Recognition of a MADF domain by a helical minibinder

The target, a MADF domain-containing protein from Acanthoscelides obtectus (possibly a single domain of it): MNDELLIQLVEKCPHIYNKTLKEYKDDKMKENNWLSIAEFLDSEPAIVKKRWDNLRDRFVRAYRQYNTVLPSGSGGETQK

The starting binder, 86 residues long: DEEEEEEEEEEVRRYIRTIKLAMRANPVSDEEADRELLRDLDAHLREFRRRRRRGGDGREAVESFKLLVEIAYIRFMARAEAAAAQ

Computed backbone of the complex, before any changes:
């Protein structure tokens, strides 16, 4: 599956991921968008949703790993 | 509310700092993917500040910013891995 194309398609459908949008709560609209994305990728909605969840999970893990709490004073100083 | 705006600005800056750290620590790196992520972070920060100057909902602007940065980082990972895997 082409992850870059999947990401591009999801980016065009902000109500799939942006919970601040009213349309985010519209389950029918979200499902229709997933169907369109899957069709474009010659795949199935369940498969593309699972791949997106996996990509998001990788982001969450990366963010959590590097969101180490340094007091703001320590994090601001560089040697150079 | 100036205190709330300052907290939102700091939250956004901390988010960018964390993403830059994750980018630099990524064992699979690609210089072009790095540059694109940095460009996206700058663009999203500018948009966040523009929305606040226009009087938009600050909490909504922070959430939108975080989601856009999340997508930018996911794309960065996919591009870096594609470059390494060929």
């Amino acid at each position: 599956m082409n992850d870059e194309l999947l990401i591009q398609l999801v980016e065009k459908c902000p109500h799939i991921y942006n919970k601040t949008l009213k349309e985010y709560k519209d389950d029918k609209m979200k499902e229709n968008n997933w169907l369109s994305i899957a069709e474009f990728l010659d795949s199935e909605p369940a498969i593309v949703k699972k791949r997106w969840d996996n990509l998001r999970d990788r982001f969450v893990r990366a963010y959590r790993q590097y969101n180490t709490v340094l007091p703001s004073g320590s994090g601001g100083e560089t040697q150079k | 509310d100036e205190e709330e705006e300052e907290e939102e600005e700091e939250e956004v800056r901390r988010y960018i700092r964390t993403i830059k750290l994750a980018m630099r620590a990524n064992p699979v790196s690609d210089e072009e993917a790095d540059r694109e992520l940095l460009r996206d972070l700058d663009a999203h920060l500018r948009e966040f500040r523009r929305r606040r100057r226009r009087g938009g909902d600050g909490r909504e602007a922070v959430e939108s910013f975080k989601l856009l940065v999340e997508i930018a980082y996911i794309r960065f990972m996919a591009r870096a891995e594609a470059a390494a895997a060929q």

The site was mostly helical. Binder helix 1 lay against target F59, Y63, Y66 and N67. Helix 3 ran from the target loop around N18 and T20 across a largely hydrophobic patch formed by I7, Y17, W52 and L55, forming salt bridges with target E4, R56 and R58. Each candidate was made from the best design so far, the incumbent, and compared with it. All structures here, and all gains, losses and ties, were computed rather than measured.

1. S64N/E70D was predicted to weaken binding. Binder N64 gained a hydrogen bond to target N18, but the shorter acid at position 70 left target R56 and F59 for V60, Y63 and R64, and the pose shifted. Losing the original salt bridge may have unsettled the binder. The starting design remained the incumbent.

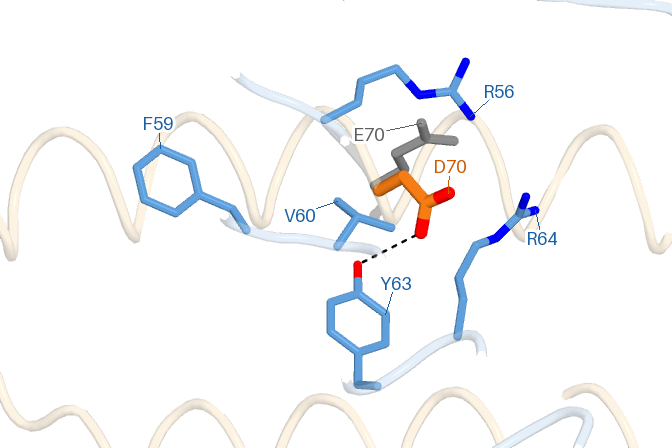
E70D with target R56, F59, V60, Y63 and R64; in the close-ups, old side chains are gray, new ones orange and target residues blue. In every panel, a dashed line is a polar contact in that particular model; the text follows the consensus of the predictions, so the two can differ.

2. L21H/L67K/A78G was far inferior by the score and was discarded. Binder H21 still met target Y66. K67 kept the leucine's contact with target Y17 but lost N18 and brought a positive charge near R56, a likely source of repulsion. G78 gave up a slight contact with target D3 and I7, and glycine may also have loosened the helix.

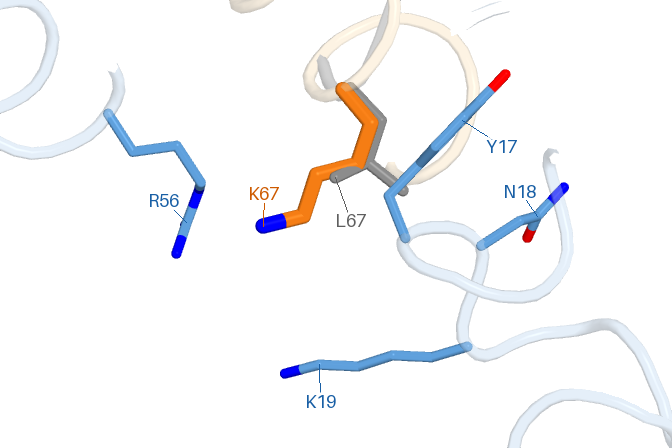
L67K with target Y17, N18, K19 and R56.

3. I19V/S64T was predicted to strengthen binding and became the incumbent. The smaller binder V19 touched both target F59 and Y63, where isoleucine had touched only F59. T64 hydrogen-bonded to target T20, whereas serine had merely grazed N18. Either change could have improved the fit, although binder I74 lost contact with target F59.

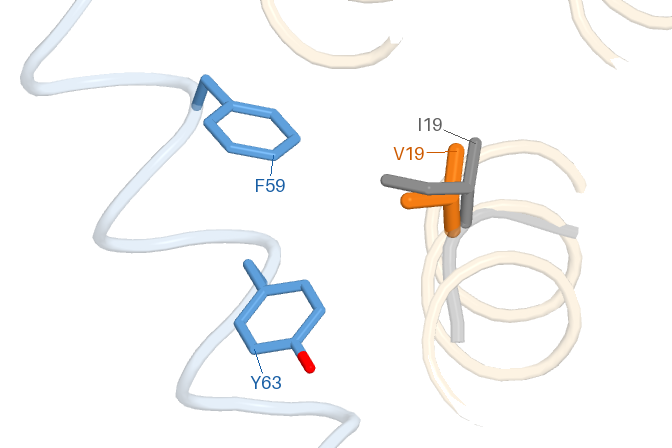
I19V with target F59 and Y63.

4. R14H/E60V/I74M proved inferior by the score and was dropped. Binder H14 reached target Y63 and N67, where arginine had made no steady contact. V60 still lay on target T20, and M74 retained the isoleucine's partners, target I7, W52, L55 and R56. Helix 1 traded several contacts, with V19 leaving target F59 and A22 leaving Y66, but no single cause stood out.

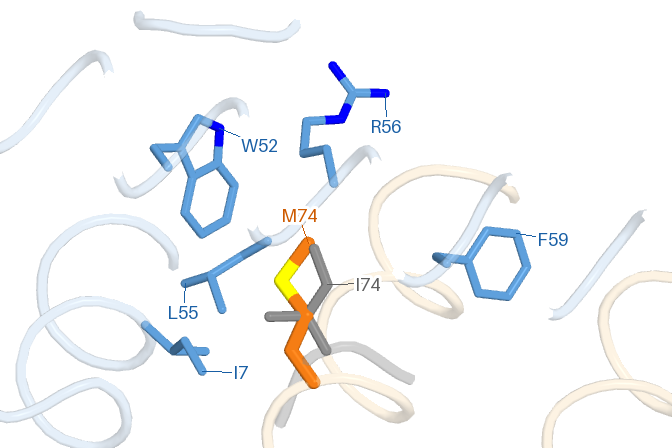
I74M with target I7, W52, L55, R56 and F59.

5. L67V/R75G left predicted binding about the same, so the incumbent stayed. Binder V67 kept target Y17 while losing N18. G75 gave up the salt bridge to target E11 and most of the contact with I7. Unless the mutations offset each other, those interactions contributed little.

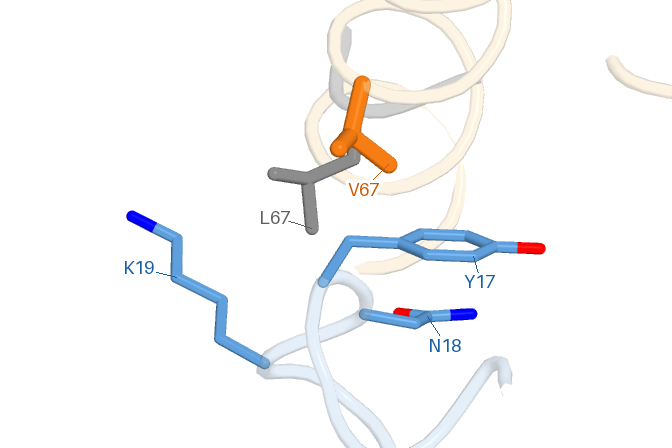
L67V with target Y17, N18 and K19.

6. T18V/I74M/F76W was level with the incumbent by the score and was not kept. Binder V18, similar in shape to threonine, held the same contacts with target Y63, Y66 and N67. M74 again occupied the isoleucine's place, and position 76 had no steady target contact with either ring. New hydrogen bonds from binder R14 and N26 brought no net gain.

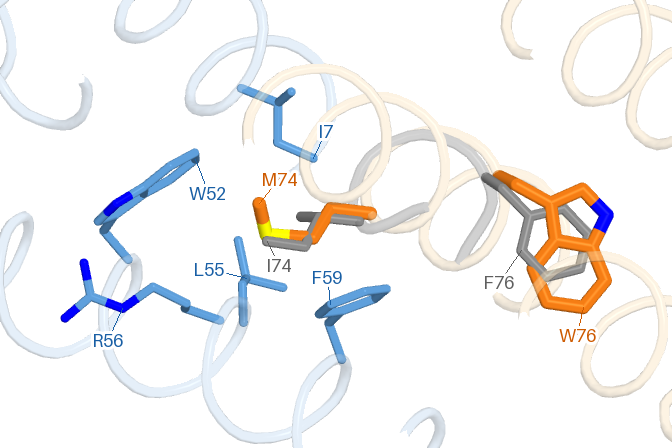
I74M/F76W with target I7, W52, L55, R56 and F59.

7. I74R/R75Q/R79L was predicted to weaken binding greatly and was rejected. The complex could not be modelled with confidence, so its new contacts were unknown. Binder I74 had sat among target I7, W52, L55 and R56, where an arginine would probably face both poor solvation and a like charge. The other mutations removed the basic side chains facing target E11 and E4.

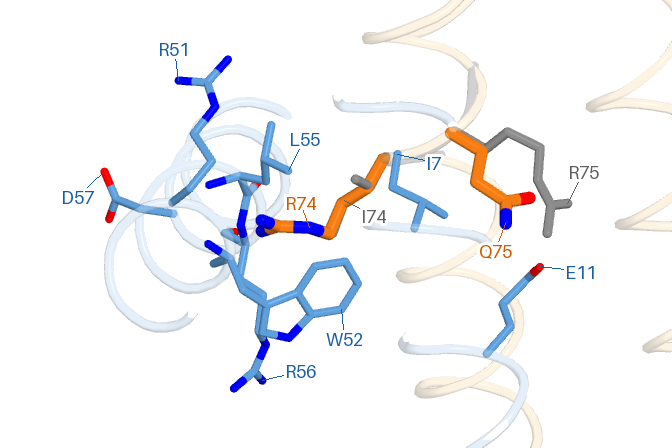
I74R/R75Q laid onto the earlier design's pose, with target I7, E11, R51, W52, L55, R56 and D57.

8. R14H/L68A/I74M was superior by the score and replaced the incumbent. Binder H14 hydrogen-bonded to target N67, M74 kept the usual partners, and A68 shed a marginal contact with target Y17. Binder A78 now met target D3 and E4, and E63 met T20, perhaps because helix 3 seated more closely. Candidate 4 differed only in carrying E60V instead of L68A, so trimming L68, retaining E60, or both appeared to matter.

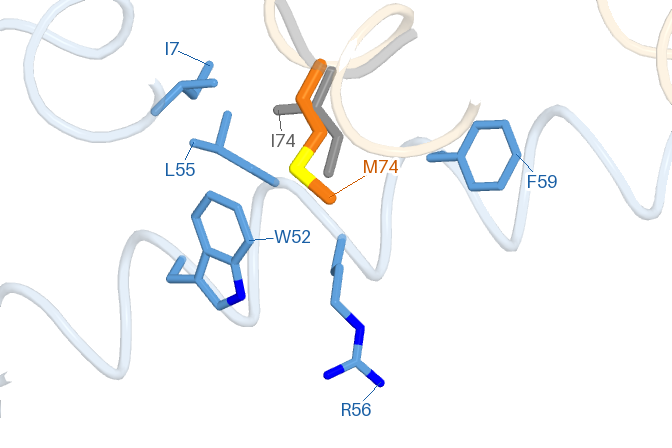
I74M with target I7, W52, L55, R56 and F59.

9. T18V/N26S made no appreciable difference to predicted binding and was set aside. Binder V18 added target L70 to the threonine's partners, and L21 also reached it, while A22 lost target A62. Loop position 26 had no steady contact before or after. Helix 1 seemed to exchange contacts of similar value.

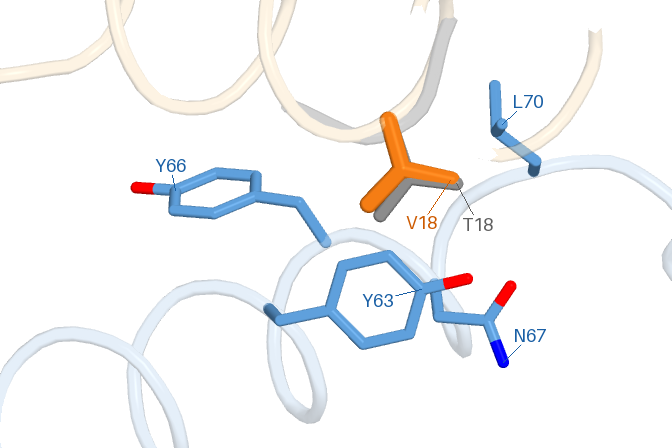
T18V with target Y63, Y66, N67 and L70.

10. Y15I/E70Y/R79Y fell far below the incumbent by the score and was discarded. No reliable pose emerged. The mutations removed the binder ring that had rested on target F59 and Y63, along with the salt bridges from binder E70 to target R56 and from binder R79 to target E4. Any of these losses, or the bulk of the new tyrosines, could have been responsible.

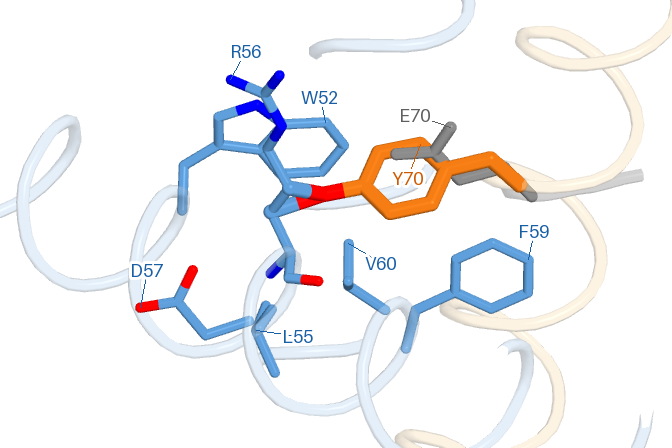
E70Y with target W52, L55, R56, D57, F59 and V60.

11. A25G/R75A was predicted to bind about as well as the incumbent, which was retained. Binder G25 only brushed target Y66, on which alanine had rested, and A75 could not pair with target E11. As in candidate 5, that salt bridge appeared dispensable, possibly because water competes well for exposed charges.

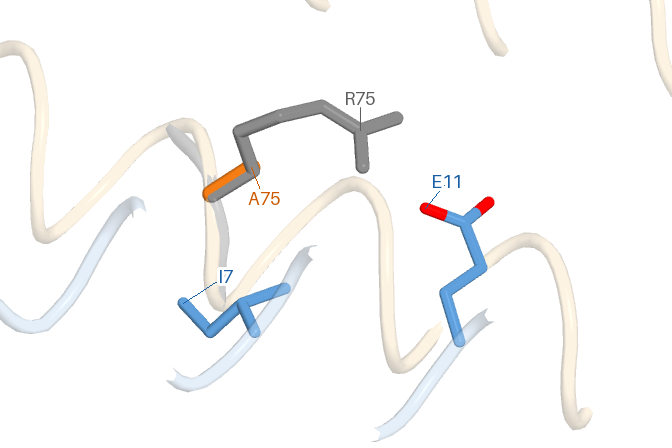
R75A with target I7 and E11.

12. With A22I/E70R/M77F, predicted binding weakened, and the candidate was dropped. Binder I22 extended from target A62 to Y63 and Y66. However, R70 replaced the salt bridge to target R56 with a like-charge encounter, and F77 lost the methionine's contact with target R58. Binder Y73 and M74 also lost target A62 and I7, respectively. Charge reversal was a plausible cause, though it was not isolated.

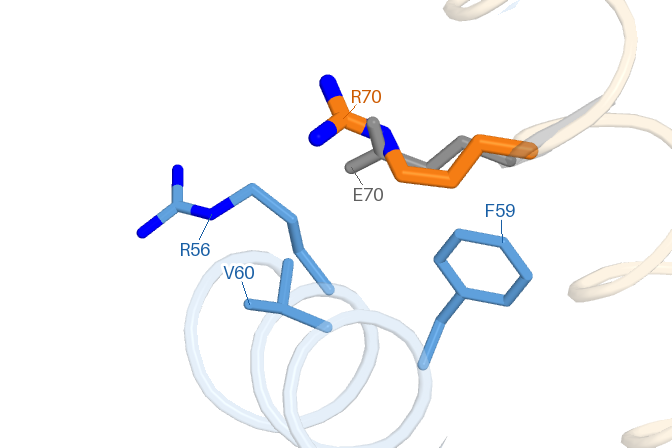
E70R with target R56, F59 and V60.

13. V19Q/E63D/I71L was markedly inferior by the score and went no further. The polar binder Q19 kept target Y63 but lost F59, as did binder Y15, and H14 lost its hydrogen bond to target N67. The shorter D63 left target K19 and scarcely reached T20. L71 preserved the contacts with target E11, Y17 and W52, so the losses on helix 1 and at the loop offered the readier explanation.

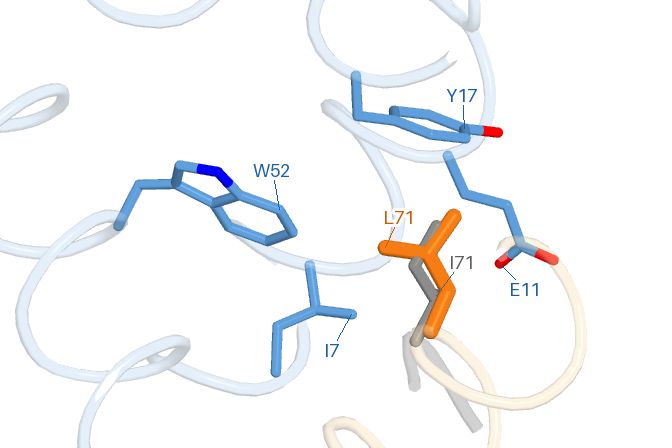
I71L with target I7, E11, Y17 and W52.

14. T18V/R54A tied approximately with the incumbent by the score and was not adopted. Binder V18 again added target L70 while A22 lost target A62. Position 54, on helix 2, had no steady target contact with either side chain. Repeated neutral results suggested that the hydroxyl of binder T18 was unnecessary.

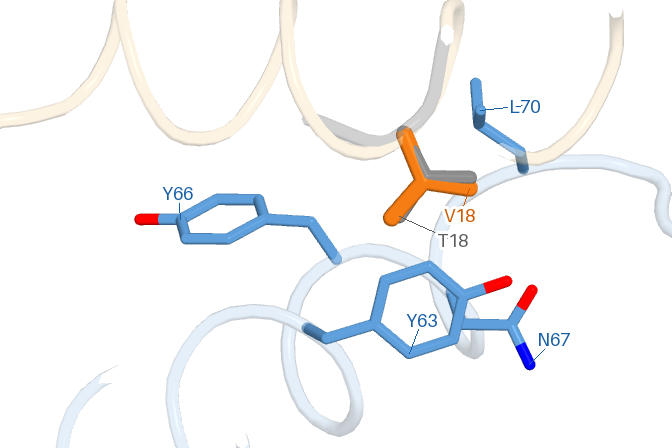
T18V with target Y63, Y66, N67 and L70.

15. A22L/E81L was predicted to weaken binding, and the incumbent stood. Binder L22 reached target F59, Y63 and Y66 as well as A62, but T18 lost target Y66 and N67, and Y73 lost A62. As in candidate 12, a larger residue at position 22 may have displaced its neighbours. L81 removed a like charge near target D3, but also the salt bridge to R58.

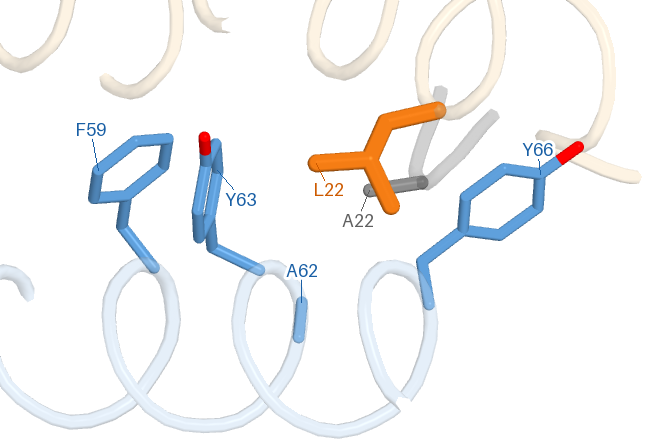
A22L with target F59, A62, Y63 and Y66.

16. E63L/R75K was superior by the score and was adopted. Binder L63 lay against target K19 and T20 as glutamate had, perhaps suiting their nonpolar carbons better. K75 kept the salt bridge to target E11 and added contact with I7. Since position 75 had tolerated truncation, leucine may have supplied the gain, but neither mutation was tested alone.

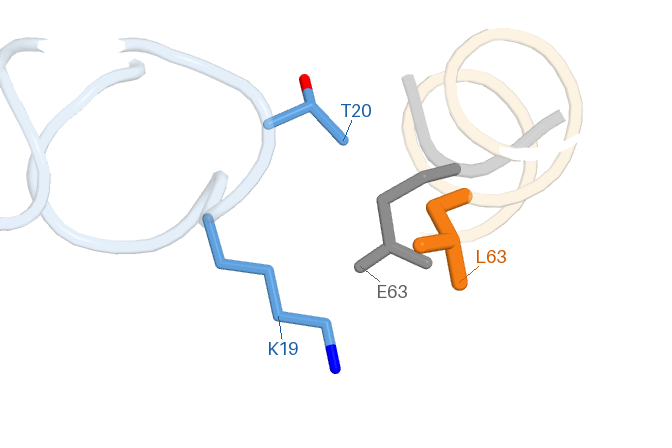
E63L with target K19 and T20.

Candidate 16 was the best design overall, carrying R14H/I19V/E63L/S64T/L68A/I74M/R75K. It was far superior to the start by the score, and its interface was predicted with confidence.

Its sequence: DEEEEEEEEEEVRHYIRTVKLAMRANPVSDEEADRELLRDLDAHLREFRRRRRRGGDGREAVLTFKLAVEIAYMKFMARAEAAAAQ

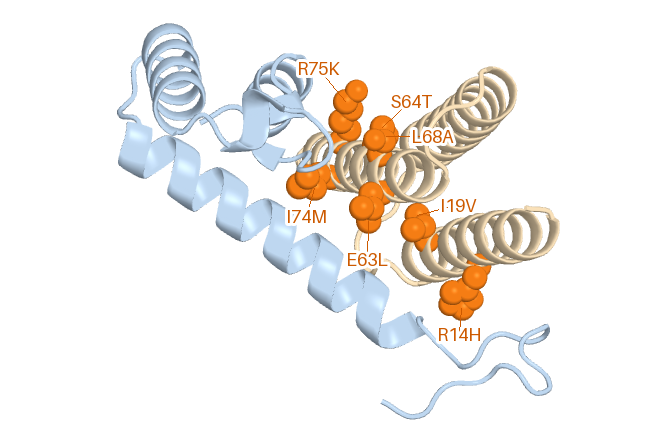
The final complex, with the target pale blue, the binder pale orange and side chains that differ from the start shown as orange spheres.

The predictions favored a largely nonpolar interface across two binder helices, although mutations always came in groups and individual preferences remained inferences. On helix 1, they favored aromatic Y15 and compact V19 against target F59 and Y63, threonine or valine at 18, a small residue at 22 beside target A62, and H14 hydrogen-bonding to target N67.

On helix 3, they favored hydrophobic I71 against target Y17 and W52, methionine or isoleucine at 74 among target I7, W52 and L55, and Y73 on target F59 and A62. At the target's N18–T20 loop, the best design offered nonpolar L63 and L67 and the hydroxyl of T64, with a small A68 nearby. Glutamate at binder 70, paired with target R56, was present in every candidate that held level or improved. Binder R79 and E81 bridged to target E4 and R58, while the bridge from position 75 appeared optional.

The changes to avoid, on these predictions, were positive charge at binder 67, 70 or 74 near target R56, other replacements of E70, a polar side chain at 19, and added bulk at 22, where extra contacts came with losses nearby.